Designing a minibinder against a DUF695 protein

The target is a DUF695 domain-containing protein from Mycoplasmatota, and the sequence here may be just one of its domains.

Target sequence: MDDLVFKKMRVKPGTPGVYLYAPKEYQEMVQNQDFVDFNSQMNPKFIHLFVESKKEYEIRIQEALSIMDDDARLWISYKKSNNKVKYDINRDSFFIFAKKDGLIPNANISLDEEWSCVGFKKSLE

The site spans helical target residues (Lys8, Arg91, Asp92, Phe95, Ile96, Ala98 and Lys99), strand residues (Pro105 through Ser110, and Val118) and Arg10 in a loop. The binder has 63 residues.

Starting binder: MKISEFTREFYRAYDEAVKNGQDPEELLERFLKKLDPYDDDDEDHEAFRLRGKIYQALAEVQA

Predicted complex (target, then binder):
Amino acid sequence: MDDLVFKKMRVKPGTPGVYLYAPKEYQEMVQNQDFVDFNSQMNPKFIHLFVESKKEYEIRIQEALSIMDDDARLWISYKKSNNKVKYDINRDSFFIFAKKDGLIPNANISLDEEWSCVGFKKSLE
Amino acid sequence: MKISEFTREFYRAYDEAVKNGQDPEELLERFLKKLDPYDDDDEDHEAFRLRGKIYQALAEVQA
């Protein structure tokens, strides 16, 4: 996983952020980059949640929403299914989840061979 | 066809179907399938955003 993903996410360098339930590879990658300041004491404007299942989304999404200001960007990473491993969550799942949780899905990118990521803003209605 | 032209064509067809009192389910399914070749990771994610709108409209019709 390469820090060029933050360019795909259009993150301004120095953005205060937080990650939630991130894999160790992500945690190691972010130690050597200047896009997101994960050590900031400011309210996060970049929130990156990781889930491997619908159940994990349902449990973890409330934690992400509790810290998400109206102008913050939420990114949710999910595992890619293939011929050998099928996950019960995919890109299209988030169209349904987003409506329920007051989120507007507005970006979809690939992070690496294992992870895809959907970006959201908060619905103001 | 460019994604911006596709989006305009979709909304024109959808609005016409609603105006004529037609059930849009078949139209929504057709446009969702026609959208498959478009990349989600375009400059403004327009295809991804339109796919989401169509998915939500289908869920409402099929509920």

Every structure and every verdict on binding here comes from computation, with no experiment behind it. Each round applies one or more swaps to the current lead, the best design so far, and compares the result with it. We begin with a binder whose placement on the target is uncertain.

Q: What happens with Phe48→Leu, in the binder's third helix?

A: Predicted affinity is lower, and the starting design stays. Leucine keeps the position hydrophobic but gives up the broad aromatic ring. That ring may matter, although neither design is placed reliably enough to identify a lost contact.

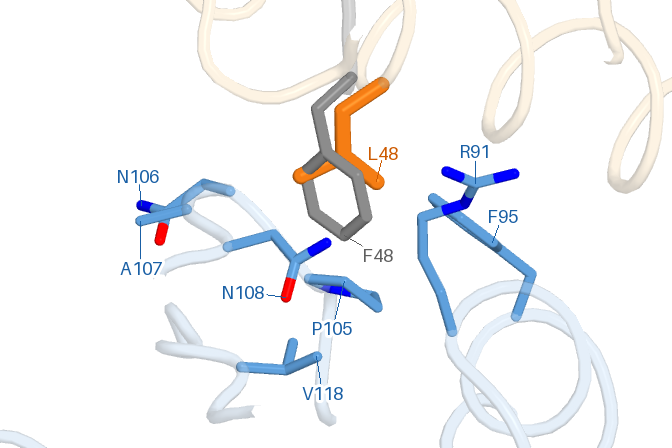
Binder swap Phe48→Leu, with the old side chain gray, the new one orange, and target residues including Arg91, Phe95 and Pro105 blue. Throughout, dashed lines are the polar contacts of just the one model drawn; some don't hold up in repeat predictions, and the text doesn't count them.

Q: How does Tyr55→Arg fare, farther along that helix?

A: It is predicted to be neutral and is not kept. An aromatic side chain becomes a flexible, positive one, but with the docking unsettled in both designs, we learn little about what the position prefers.

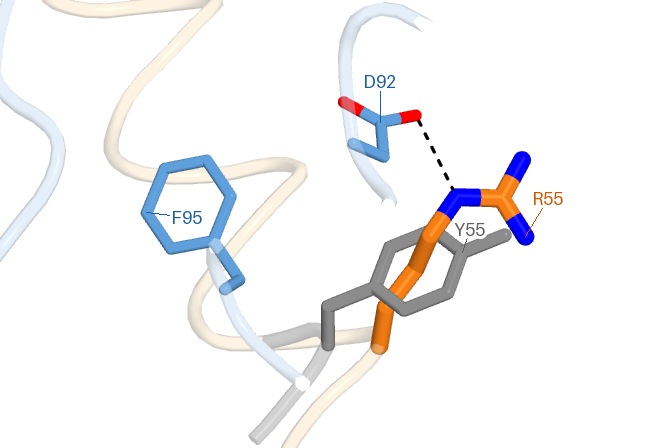
Tyr55→Arg beside target Asp92 and Phe95.

Q: What about Phe48→Tyr?

A: This swap underperforms in silico and is dropped. Tyrosine retains the ring and adds a hydroxyl, so aromatic character alone seems insufficient. A polar tip may be unwelcome, though there are no dependable contacts to confirm that.

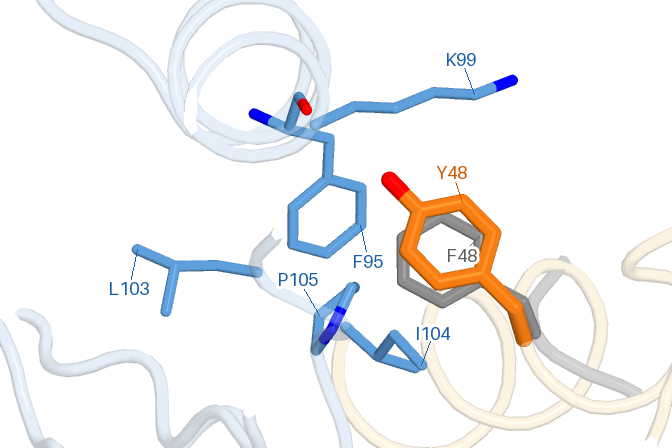
Phe48→Tyr near target Phe95, Lys99 and Pro105, with the old binder overlaid on the new pose.

Q: Suppose we pair a loop swap with one in the third helix, His45→Asp + Gln56→Val?

A: Predicted affinity is about the same, so neither is retained. The loop gains a negative charge and the helix trades an amide for a branched hydrocarbon. Placement remains uncertain, and the swaps could be individually harmless or could offset each other.

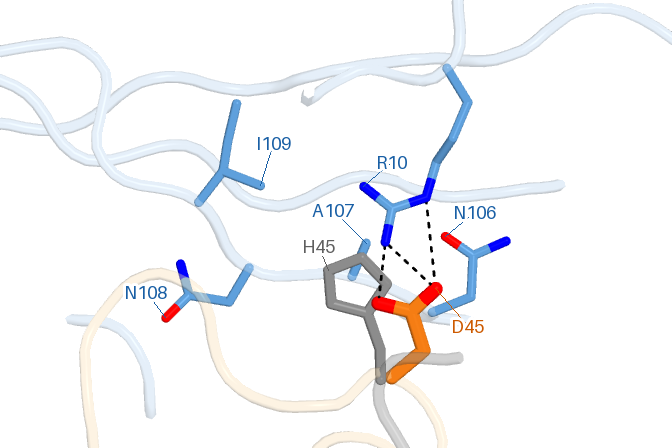
His45→Asp with target Arg10 and Asn106 through Ile109.

Q: What comes of Asp41→Lys + Tyr55→Glu + Glu60→Ala?

A: Together they are predicted to weaken binding, and the current lead stands. A loop charge is reversed, while the third helix exchanges a ring for an acid and loses another acid. Without a trustworthy docking, we cannot assign the blame.

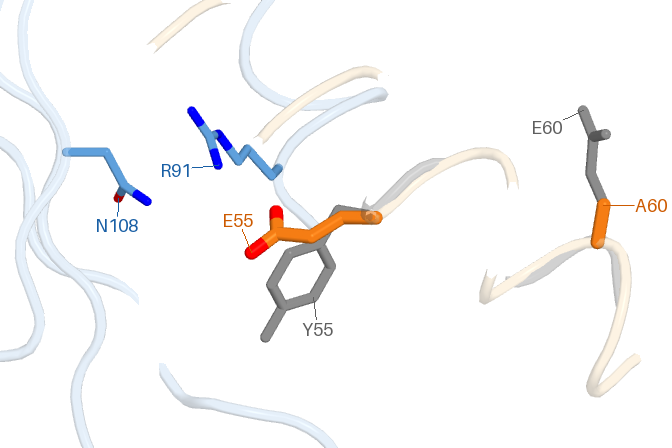
Tyr55→Glu + Glu60→Ala with target Arg91 and Asn108, the old binder overlaid on the new pose.

Q: How does the binder respond to Phe48→Asn?

A: The swap is predicted to be deleterious and is discarded. A small polar amide replaces a large hydrophobic ring. Lost nonpolar surface is a plausible cause, but the model again leaves the binder's position in doubt.

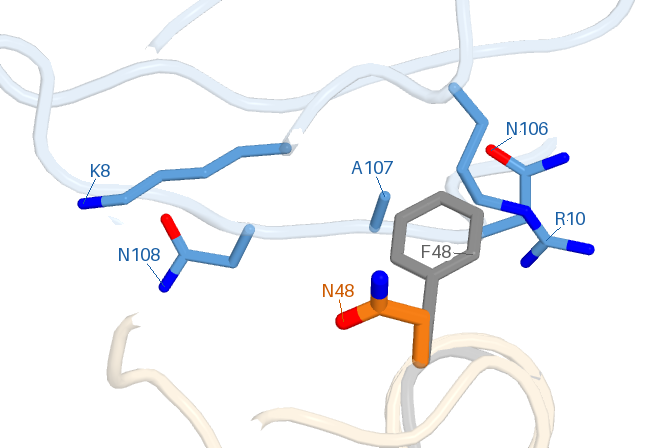
Phe48→Asn with target Lys8, Arg10 and Asn106 through Asn108, the old binder overlaid on the new pose.

Q: And Phe48→Gln + Arg51→Tyr + Tyr55→His, along one face of the third helix?

A: The combination underperforms in silico, so we keep the starting design. Position 48 loses a ring, 51 gains one, and 55 gets a smaller, more polar one. No reliable contacts separate their effects.

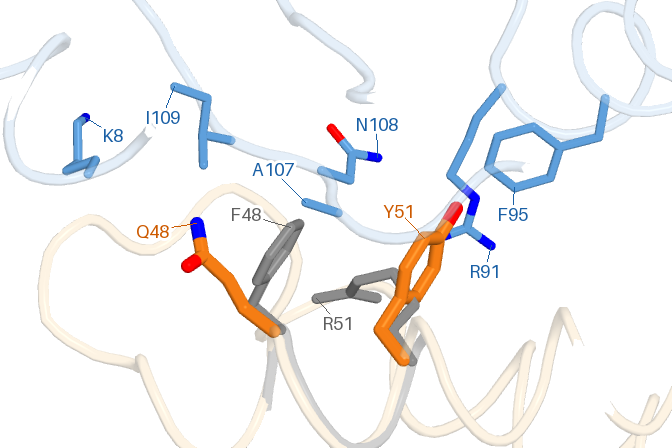
Phe48→Gln + Arg51→Tyr near target Arg91, Phe95 and Asn108, with the old binder overlaid on the new pose.

Q: What does Phe48→Gln do alone?

A: It lowers predicted affinity and is set aside, with the docking still unresolved. Leucine, tyrosine, asparagine and glutamine all trail phenylalanine, which suggests that this position prefers a flat, wholly nonpolar ring.

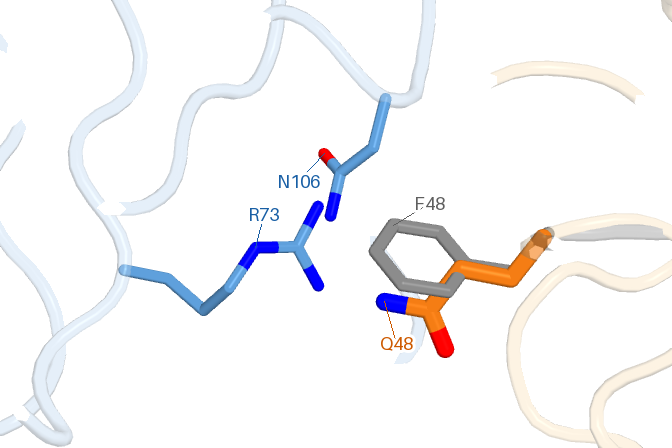
Phe48→Gln with target Arg73 and Asn106, the old binder overlaid on the new pose.

Q: What happens with Gly52→Ala, also in the third helix?

A: It is predicted to strengthen binding, and this design becomes the current lead. The binder now settles into a well-defined position, with Ala52 against target Phe95. Alanine favors a helix more than glycine does, so its methyl group may both steady the helix and fill space beside the target's ring.

We can now read the neighboring contacts too. Binder Phe48 nestles among target Arg91, Phe95, Pro105 through Asn108, and Val118. A close fit there could account for the earlier losses at position 48.

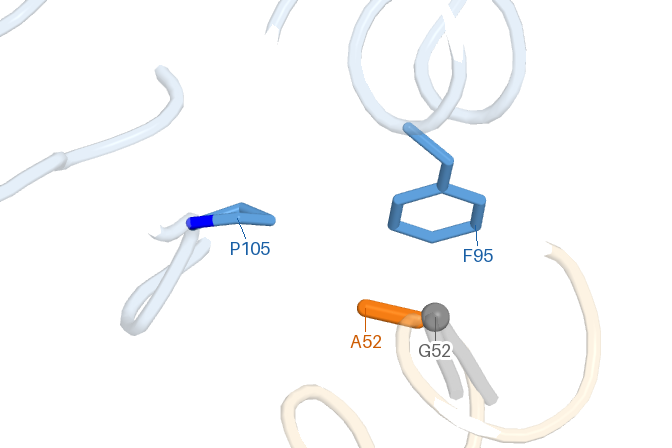
Gly52→Ala beside target Phe95 and Pro105.

Q: With Ala52 in place, how does Arg51→Ser + Gln56→Arg fare?

A: Predicted affinity is much lower, and both are rejected. In the current lead, Arg51 lies against target Arg91 and Phe95, while binder Gln56 touches Phe95 and hydrogen-bonds to its backbone. The variant loses its defined placement. Serine may be too short and arginine a poor substitute for the amide, but this round cannot distinguish those explanations.

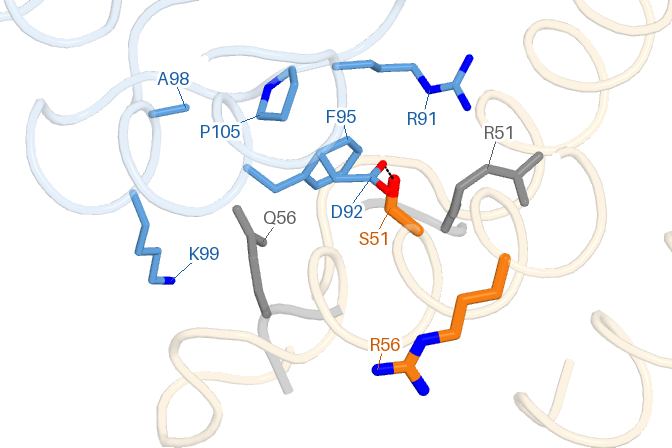
Arg51→Ser + Gln56→Arg with target residues including Arg91, Phe95 and Lys99.

Q: What about Arg51→Phe?

A: It is predicted to be strongly deleterious, so Arg51 stays. Removing a positive charge near target Arg91 might look attractive, yet the docking becomes uncertain. Arginine's long, flexible side chain probably fits against target Arg91 and Phe95 well enough to outweigh the repulsion, in a way a rigid ring cannot copy.

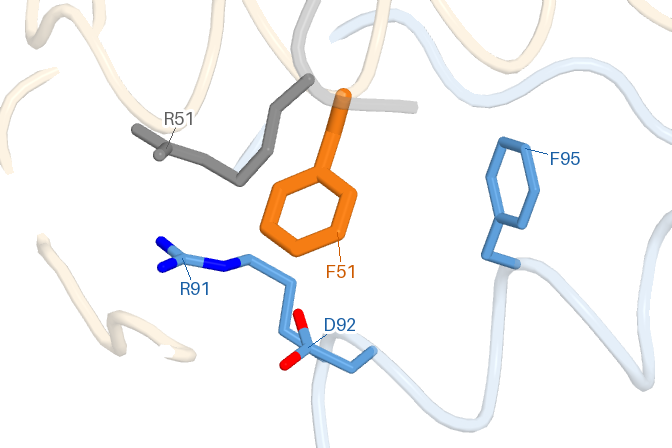
Arg51→Phe beside target Arg91, Asp92 and Phe95.

Q: What does Asp41→Asn do, in the loop before the third helix?

A: Predicted affinity hardly moves, and the current lead is unchanged. Both side chains only graze target Asn108. They are similar in size, and the charge apparently contributes little at such a marginal contact.

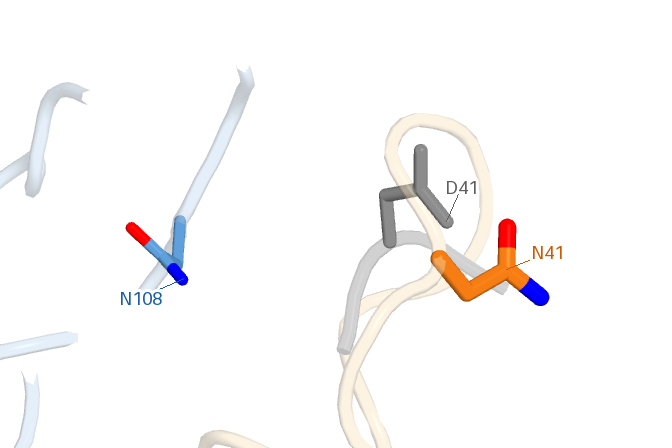
Asp41→Asn near target Asn108.

Q: Back in the third helix, what comes of Arg49→Asp?

A: It underperforms badly in silico and is dropped. Arg49 rests against target Asn106, whereas the aspartate variant cannot be placed with confidence. The shorter side chain may lose that contact, and another negative charge near the binder's acidic loop may also be costly.

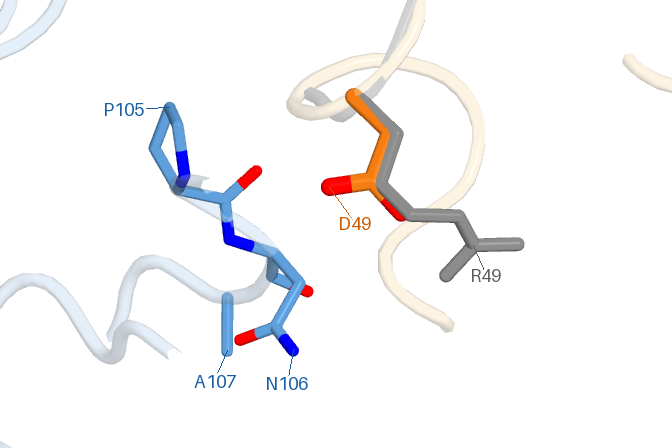
Arg49→Asp with target Pro105, Asn106 and Ala107, the variant overlaid on the earlier design's pose.

Q: How does Phe48→Leu + Tyr55→Phe compare with the current lead?

A: The pair is predicted to weaken binding sharply, and neither is kept. Binder Phe48 reaches across the target's helix and strands, while binder Tyr55 covers target Asp92, Phe95 and Ile96. After the swaps, no dependable docking remains. Leucine's earlier result makes it a suspect, but losing the tyrosine hydroxyl could contribute too.

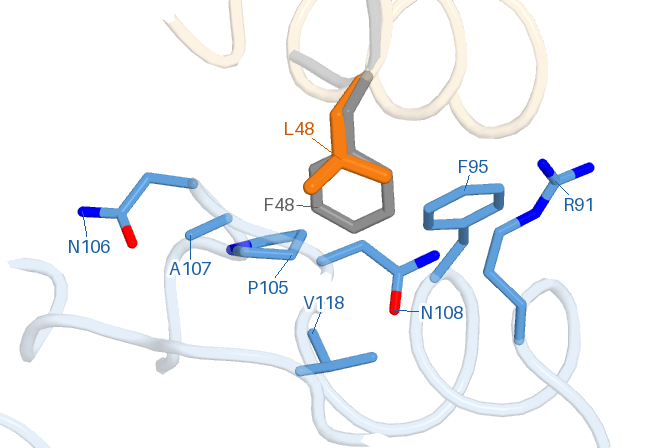
Phe48→Leu among target residues including Phe95, Pro105 and Val118, the variant overlaid on the earlier design's pose.

Q: What happens with Ala59→Ile, toward the end of the third helix?

A: Predicted affinity is much higher, and Ile59 joins Ala52 in the current lead. Alanine scarcely reaches target Ile96, whereas isoleucine sits against it. The larger branched side chain likely fills a gap and buries hydrophobic surface on both partners.

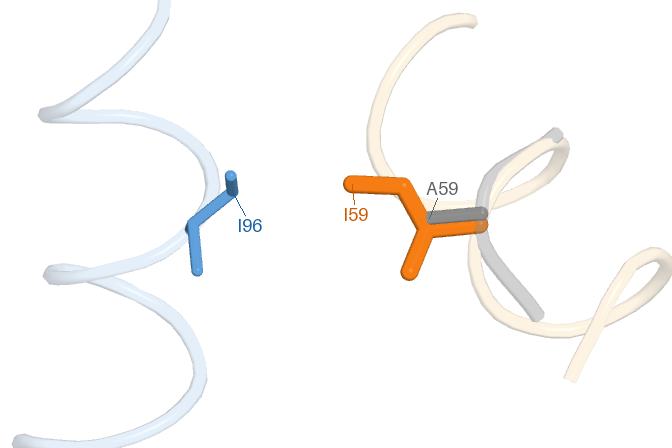
Ala59→Ile beside target Ile96.

Q: And Asp23→Asn + Glu60→Asp, in a loop and the third helix respectively?

A: The pair is predicted to be beneficial, and both carry forward. Position 23 has no persistent contact with the target in either form, and either acid at 60 makes a salt bridge with target Lys99. The contacts therefore do not explain the gain, and neither swap can claim it alone.

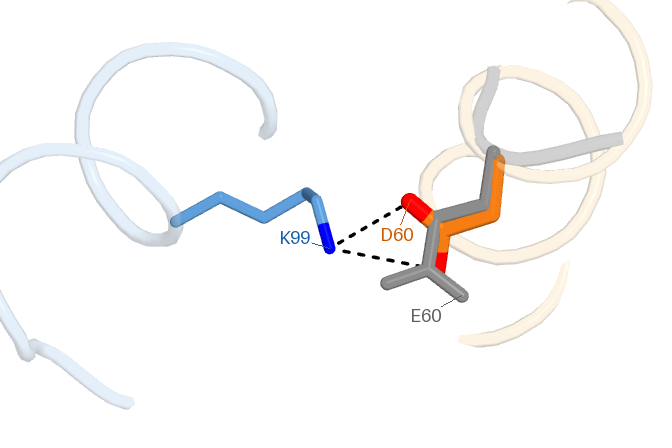
Glu60→Asp beside target Lys99.

Q: What comes of Asp41→Glu + Glu43→Asp + Glu46→Ala, where the acidic loop meets the third helix?

A: This design outperforms the current lead in silico and replaces it. Where Asp41 only brushes target Asn108 and Ile109, Glu41 forms a salt bridge with target Lys8, lies against Ile109 and hydrogen-bonds to the backbone of Ser110. Binder His45 also gains contact with target Asn108.

Glutamate's extra methylene plausibly supplies the reach that aspartate and asparagine lack. Binder positions 43 and 46 make no lasting target contact before or after, but they could reshape the loop, so the credit belongs to the swaps together.

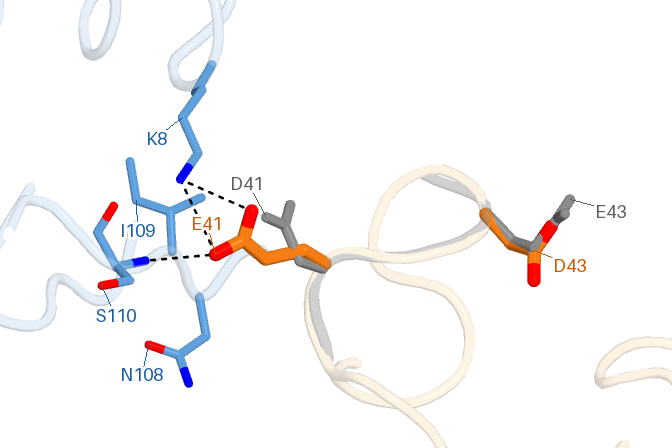
Asp41→Glu + Glu43→Asp with target Lys8, Asn108, Ile109 and Ser110.

The best design overall carries Asp23→Asn + Asp41→Glu + Glu43→Asp + Glu46→Ala + Gly52→Ala + Ala59→Ile + Glu60→Asp. Its predicted affinity is far higher than the starting binder's, and its interface is modelled with confidence.

Final binder: MKISEFTREFYRAYDEAVKNGQNPEELLERFLKKLDPYDDEDDDHAAFRLRAKIYQALIDVQA

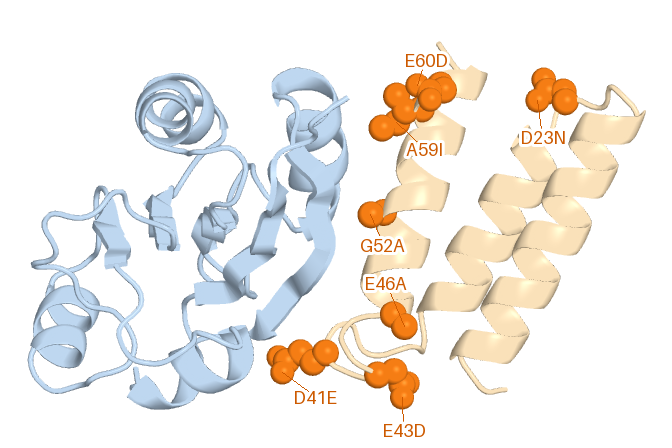
The final complex, with the target pale blue, the binder pale orange and side chains that differ from the start as orange spheres.

For this target, the predictions favor a helix laid across target Phe95 and Ile96. On the binder, that means phenylalanine at 48 reaching toward the strands, a small, helix-friendly alanine at 52 and a larger hydrophobic isoleucine at 59. Binder Arg51, Tyr55 and Gln56 surround target Phe95 with a long side chain, a ring and a hydrogen-bonding amide, while binder Arg49 meets target Asn106.

Around that core, the favored design offers acids that reach the target's positive charges: binder Asp40, Glu41, Asp44 and Asp60 pair with target Arg91, Lys8, Arg10 and Lys99, respectively. Binder His45 adds a hydrogen bond to the backbone of target Asn108. No round isolates the value of any one of these polar contacts.

The predictions argue against trading binder Phe48 for something smaller or more polar, leaving glycine at 52 or alanine at 59, putting aspartate at 49, or replacing Arg51 merely because it sits near another positive charge.